The binder covered a largely helical surface of a deoxynucleoside kinase domain-containing protein from Bdelloidea. That surface ran from the target's N-terminal loop along a helix of mixed aromatic and polar side chains, and reached neighboring helices and loops bearing hydrophobic and charged groups.

Target sequence: MLYNDPHRWGFTFQANAQMSLAKLHQQPAKAPVKVMERSIYSARYCFVENLYKNKILQPVEYEILKDCFEVLVSNDSCHLDLIVYLRTSPETCLERIKTRNRPEEHSITLDYLYQLHECHEQWLSSETRTMKTPVLIIDADQTREHVYSETNTHLINLASC

The binder was a nanobody with this starting sequence: QVQLQESGGGVVGPGGSLRLACAFSGRTSSIHMMAWFRQTPGEERDFVAAINLLVEMTSYGDFVEGRFTITRDNAKNTVNLQMNFLKPEDTADYYCAAFDLYSLLPIPHYWGQGTQVTVSS

Predicted starting complex, target first:
Amino acid sequence: MLYNDPHRWGFTFQANAQMSLAKLHQQPAKAPVKVMERSIYSARYCFVENLYKNKILQPVEYEILKDCFEVLVSNDSCHLDLIVYLRTSPETCLERIKTRNRPEEHSITLDYLYQLHECHEQWLSSETRTMKTPVLIIDADQTREHVYSETNTHLINLASC
Amino acid sequence: QVQLQESGGGVVGPGGSLRLACAFSGRTSSIHMMAWFRQTPGEERDFVAAINLLVEMTSYGDFVEGRFTITRDNAKNTVNLQMNFLKPEDTADYYCAAFDLYSLLPIPHYWGQGTQVTVSS
């Protein structure tokens, strides 16, 4: 209707997200611990990968985003000391999305959420993880109040939903 | 919530110029990119220009052909679209849009009300 197609925006959004996240990584910490909701690594390993798997990104666009990522993370400013993974089931994510009822999110399907979940699991939970950064996995289905209370000080956050 | 308000539309002759402005306010800390779209009746919104608010990199739709320039005014929390060498084909409603860095979807998340640009033939 008014906005046509993720195929038009997948590359542009991700390229801009990579630049923005790199800039946020470079900003000096105001305190002994710096917390970010998401990092450039989540954009690369979850969102870019998912867009490519869904054929939203053309092969050349995907390669460009991978190459740009490597250049951007060659700087020590993107280093992470800890990743906190708030693991939430796709079904719970969908319920939370429906409850907040934002019009732009009406097209989000359970299948899409399963795909994002799988990318996060492969990045953060598999024995062959792509990164060596320590990961703290928190079950966000079961410990909602405790999760929010305990994670506020150490978030590099993958909480979708 | 983020509020966007366009201004600067109007009527101009072919070859003329207009400058659109989009003021943005509210909870803007997660907004990382702003864009302009345009729409003629019965058609989908078409991409005009975008700017990354953190690094100020810009991009343009193919039909722009170097005629438009998007800029940011940090002091006023505005994004401007300078439109030069306007053609009758540029007649449309122009909308400002904002993208949230943490969204699950790669689409615009906030929209303004639009401002009309008419290029008389």

Residues are numbered sequentially along each chain, not by an antibody scheme. Every structure and outcome here was computed, and none was measured. Each trial introduced mutations into the incumbent, the best binder up to that point, and was compared with it.

## Trial 1: CDR3

The Y102→F + L105→N variant was predicted to engage the target far less strongly than the incumbent, still the starting design. Y102 had rested against target E37 and R38, hydrogen-bonding to R38 through its backbone, while L105 lay against target I108 and Y112. No reliable pose emerged. A polar amide plausibly suited that hydrophobic patch poorly, but the two mutations could not be separated.

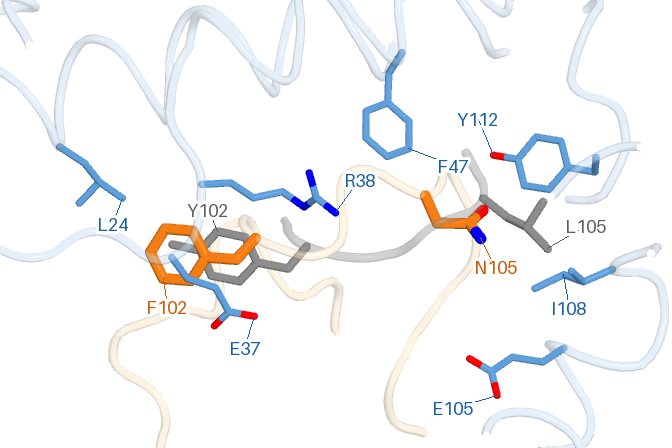
Y102→F + L105→N near target E37, R38, I108 and Y112, with old side chains gray, new ones orange and target residues blue. Dashes in these pictures mark polar contacts in a single prediction; only those that persist from model to model count as bonds in the text.

## Trial 2: CDR2 and CDR3

Built from the incumbent, V55→W + L105→N + P108→M was predicted to be the weaker binder. V55 had touched target K23, L105 target I108 and Y112, and P108 target Y3. The variant's placement was uncertain, so added bulk, added polarity and the loss of proline's rigidity all remained possible causes.

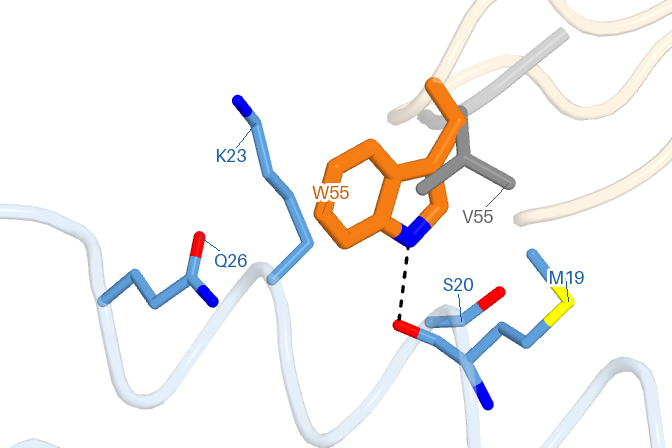
V55→W beside target M19, S20 and K23.

## Trial 3: position 99

F99→W left predicted affinity about as it was, and was not kept. Like phenylalanine, the tryptophan sat against target W9 and F13, and binder P108 gained a contact with W9. This aromatic patch apparently had room for a larger ring without rewarding it.

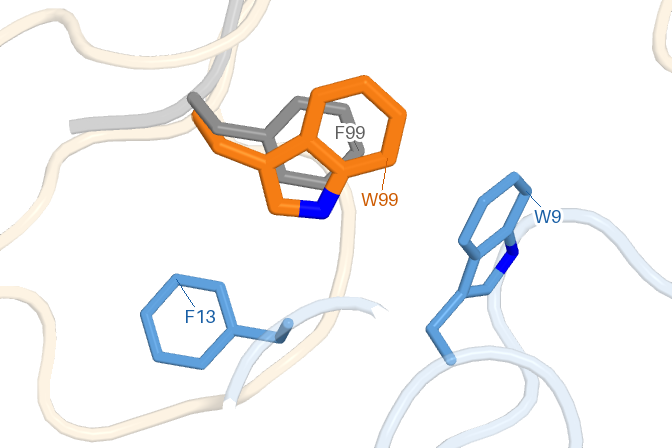
F99→W with target W9 and F13.

## Trial 4: position 58

The T58→I variant was predicted to engage the target more strongly, and became the incumbent. Neither side chain at this CDR2 position made a lasting target contact. Elsewhere, binder R27 no longer lay near the like-charged target R102, and binder F37 lost its contact with target Y3. Relieved repulsion may have helped, but the contacts offered no direct explanation.

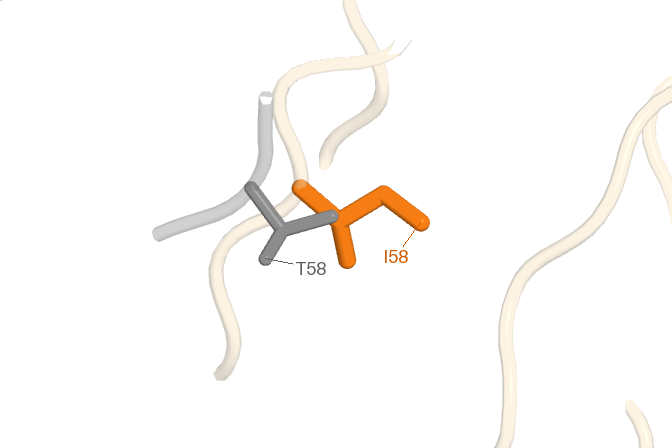
T58→I, with no target residue close enough to be drawn.

## Trial 5: CDR3

Made from the new incumbent, F99→G + L105→I + P106→L was a far weaker binder in the prediction. F99 had met target W9 and F13, L105 target I108 and Y112, and P106 target P6, G10, F13 and L51. The variant could not be placed with confidence. Removing both an aromatic ring and a proline may have cost packing and loosened the loop.

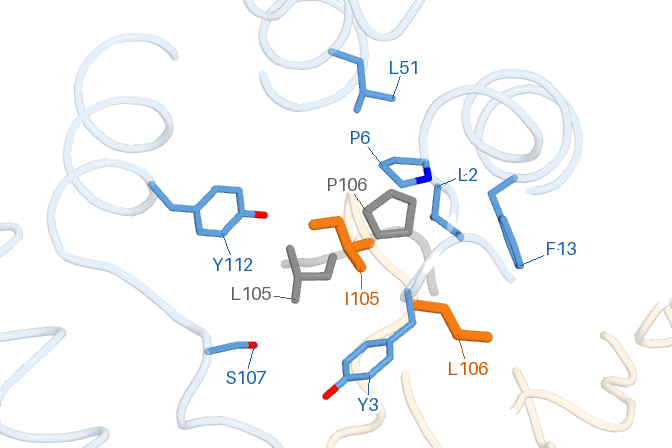
P106→L and L105→I among target P6, F13, L51 and Y112.

## Trial 6: position 104

L104→D sharply weakened predicted affinity. The leucine had nestled against target F47 and I108, with its backbone hydrogen-bonded to target Y112. Aspartate gave no dependable pose. Burying a carboxylate among nonpolar groups means stripping away its water with little in return, which probably explained the loss.

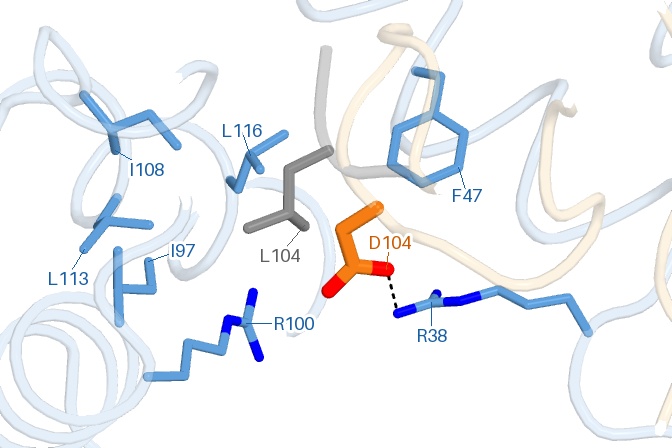
L104→D surrounded by target R38, F47, I108 and L116.

## Trial 7: position 52

The N52→A variant was predicted to engage the target far less strongly than the incumbent. In CDR2, N52 had hydrogen-bonded to the backbone of target N16 and to the side chains of N16 and S20. Alanine's methyl group cannot form such bonds, and the pose became uncertain, suggesting that this network helped position the binder.

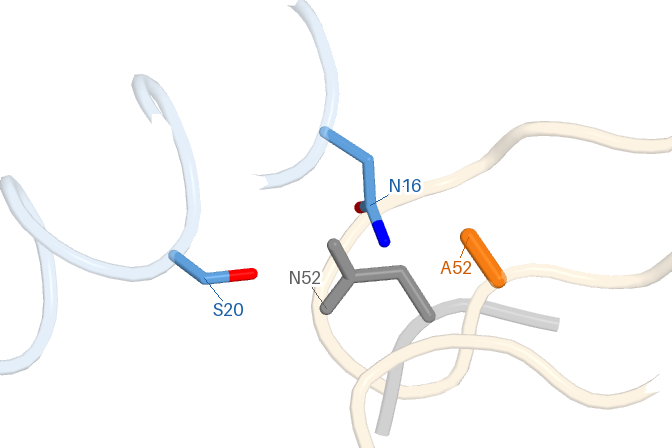
N52→A facing target N16 and S20.

## Trial 8: position 52

N52→S, also built from the incumbent, was predicted to be the weaker binder. Serine kept a hydrogen bond to target N16 but lost those to its backbone and to S20. Binder H32 shifted its own hydrogen bond from target S20 to N16. The loss was milder than with alanine, as though a short hydroxyl could do part of the amide's job.

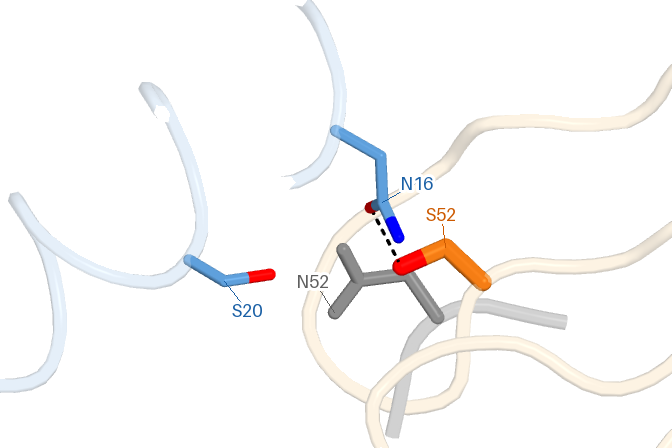
N52→S next to target N16 and S20.

## Trial 9: CDR2 and CDR3

N52→Q + L105→Y greatly reduced predicted affinity. No trustworthy pose showed what replaced the bonds from N52 to target N16 and S20, or the packing of L105 against target I108 and Y112. Glutamine carries its amide one carbon farther out, and tyrosine is bulkier than leucine; either could have spoiled the fit.

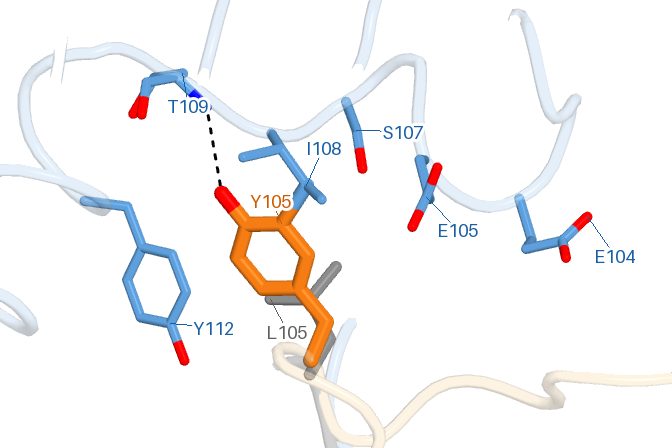
L105→Y near target E104, I108 and Y112.

## Trial 10: CDR1 and CDR3

The M33→N + H109→S variant was predicted to engage the target more strongly, and became the incumbent. N33 stayed against target N16, while S109 only grazed target E104, which the histidine had contacted more fully. In the binder's framework, F37 traded target W9 for Y3 and F13, and E44 reached target N4. The gain may have come from this reseating, and neither mutation could be credited alone.

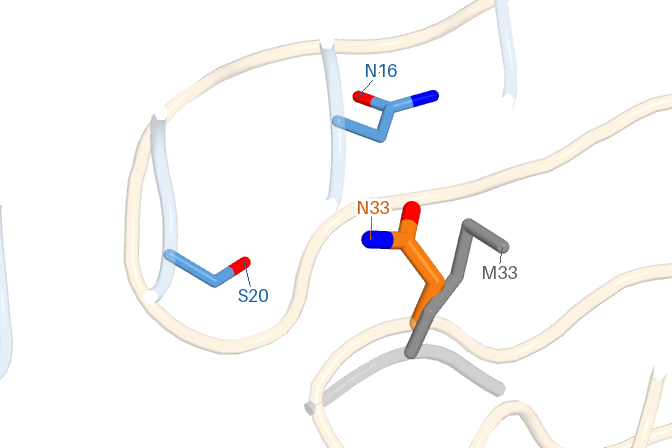
M33→N beside target N16 and S20.

## Trial 11: position 110

Built from that incumbent, Y110→H was predicted to be a much weaker binder. The CDR3 tyrosine had only brushed target E104, and histidine made no persistent contact. Binder H32 and N33 gained hydrogen bonds to target N16, but H32 lost target A17 and binder F37 exchanged target Y3 for M1. These small shifts did not readily explain so large a drop.

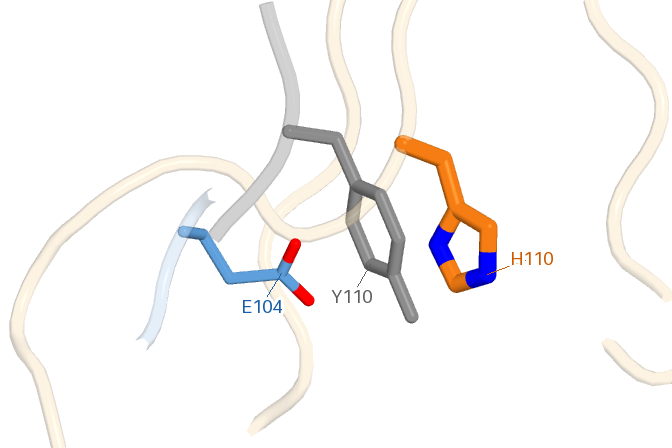
Y110→H with target E104.

## Trial 12: position 107

I107→L left predicted affinity essentially unchanged, and was not retained. Leucine kept this CDR3 position's contact with target Y3 and added L2, while binder H32 lost its hydrogen bond to target S20. The target's N-terminal loop seemed to accept either hydrophobic isomer.

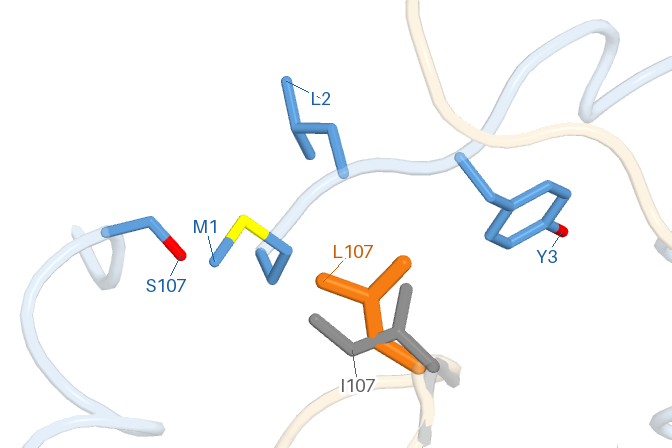
I107→L against target L2 and Y3.

## Trial 13: CDR2 and CDR3

The L54→I + S59→F + S109→R variant was predicted to engage the target far less strongly. I54 preserved the contacts with target S20, K23 and L24, and F59 pressed against target T12 and N16, which serine had scarcely reached. R109 met target E104 but also approached the positive target R102, and binder H32 lost its bond to S20. Repulsion or crowding may have outweighed the added packing.

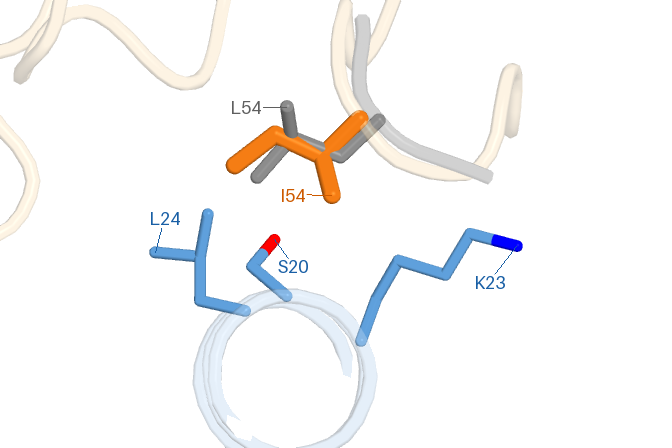
L54→I alongside target S20, K23 and L24.

## Trial 14: CDR1 and CDR3

Built from the trial 10 design, N33→M + I107→L + Y110→H was predicted to be a far stronger binder, and became the incumbent. The restored methionine reached target F13 as well as N16, L107 added target L2 to Y3, and H110, like tyrosine, only skimmed target E104. Binder H32 gained contact with target N16, and binder L101 with A17 and S20.

On their own, I107→L had been neutral and Y110→H strongly unfavorable. Methionine's longer nonpolar reach may have mattered, but N33→M was not tested alone, so the gain belonged to the combination.

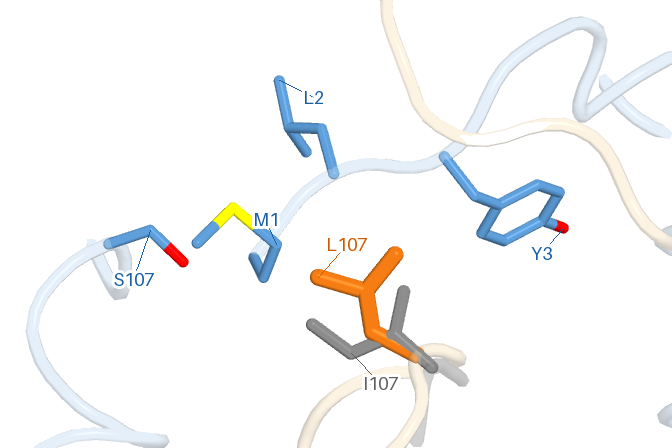
I107→L near target M1, L2 and Y3.

## Trial 15: position 52

N52→D weakened predicted affinity by a wide margin. The asparagine had still been bonded to target N16 and S20, whereas the variant had no well-defined pose. Aspartate has nearly the same shape, but is charged and lacks the amide's hydrogen-bond donor. Together with the alanine and serine results, this suggested a need for a neutral group of asparagine's reach that could both donate and accept.

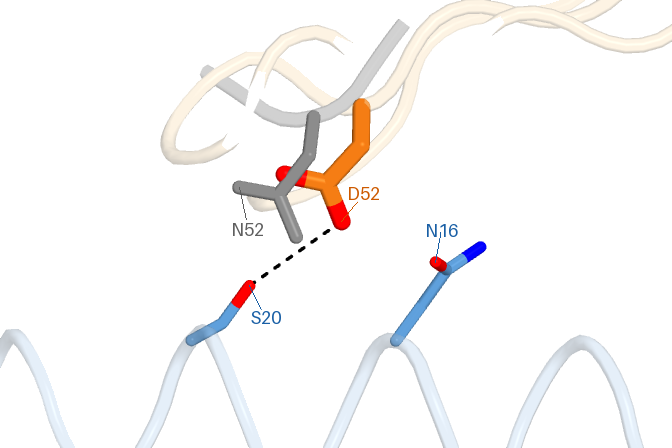
N52→D opposite target N16 and S20.

## Trial 16: CDR3

The Y102→F + L104→I + L105→V variant was predicted to engage the target much less strongly than the incumbent. F102 retained the contacts with target E37 and R38. I104 kept target I108, L116 and the backbone bond to Y112, and added target F47. V105 held target I108 but exchanged Y112 for E104. With so much preserved, the contacts explained little, though β-branched side chains may have strained the loop.

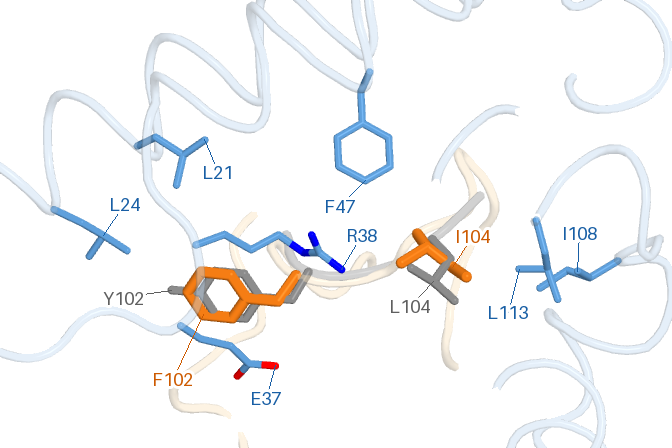
L104→I and Y102→F among target E37, R38, F47 and I108.

## Trial 17: CDR2 and CDR3

Made from the same incumbent, N52→S + P108→D was predicted to be a far weaker binder. N52 had bonded to target N16 and S20, and P108 had leaned on target Y3; no convincing pose remained. Serine had already been unfavorable in an earlier design, and putting a charge in place of proline may have compounded the loss.

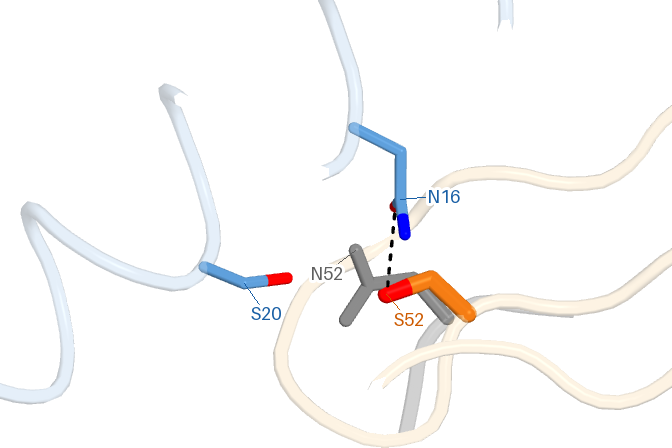
N52→S by target N16 and S20.

## Trial 18: CDR3

F99→S + Y102→A sharply lowered predicted affinity. S99 made only glancing contact with target F13, as did A102 with target E37 and R38, and the backbone bond to R38 disappeared. Binder D46 also lost its bond to target N4. The small side chains probably left unfilled the space that the rings had occupied.

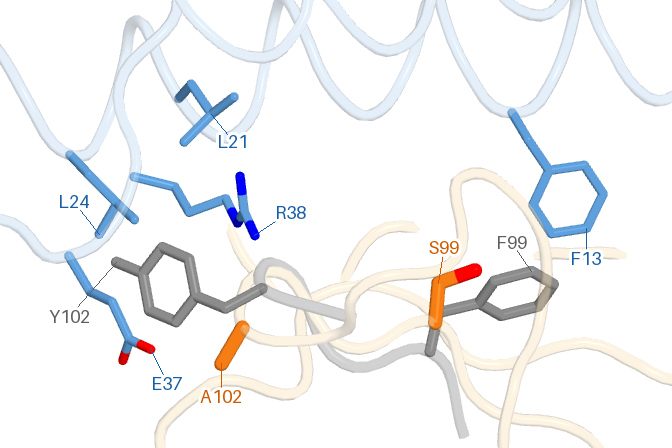
Y102→A and F99→S with target F13, E37 and R38.

## What the predictions favored

The best design came from trial 14 and was predicted to bind far more strongly than the start, with a confidently modelled interface. It carried T58→I, I107→L, H109→S and Y110→H, with methionine restored at position 33.

Final sequence: QVQLQESGGGVVGPGGSLRLACAFSGRTSSIHMMAWFRQTPGEERDFVAAINLLVEMISYGDFVEGRFTITRDNAKNTVNLQMNFLKPEDTADYYCAAFDLYSLLPLPSHWGQGTQVTVSS

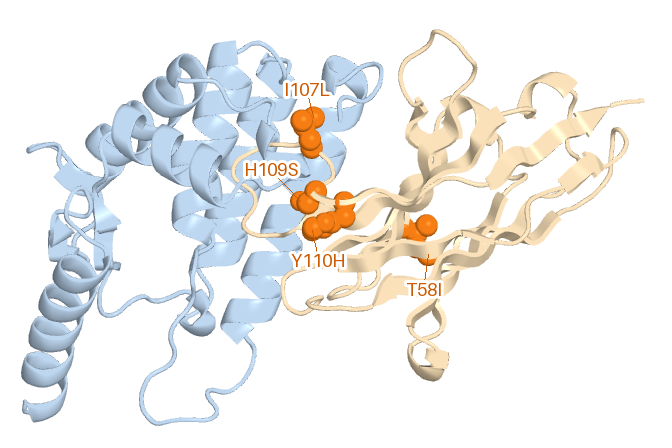
The whole final complex, with the target pale blue, the binder pale orange and side chains that differ from the start as orange spheres.

The predictions most clearly favored asparagine at binder position 52, bonded to target N16 and S20, and a nonpolar residue such as leucine at 104, beside target I108 and L116. They also favored an aromatic at 99 against target F13, a tyrosine at 102 against target E37 and R38, and leucine at 105 against target I108 and Y112, although the losses at these positions all came from combined mutations. Position 107 accepted leucine or isoleucine beside target Y3. Around this core, binder H32, M33, L54 and L101 covered the target helix spanning F13 to L24, while framework residues 44 to 46 met the target's N-terminus and binder D62 formed a salt bridge with target R8.

The predictions argued against replacing N52, placing a negative charge at 104, or shrinking the aromatics at 99 and 102 together, and more tentatively against positive charge near target R102. They favored histidine at 110 only in the company of M33 and L107, so even a position at the edge of the interface had to be judged with the rest of the sequence.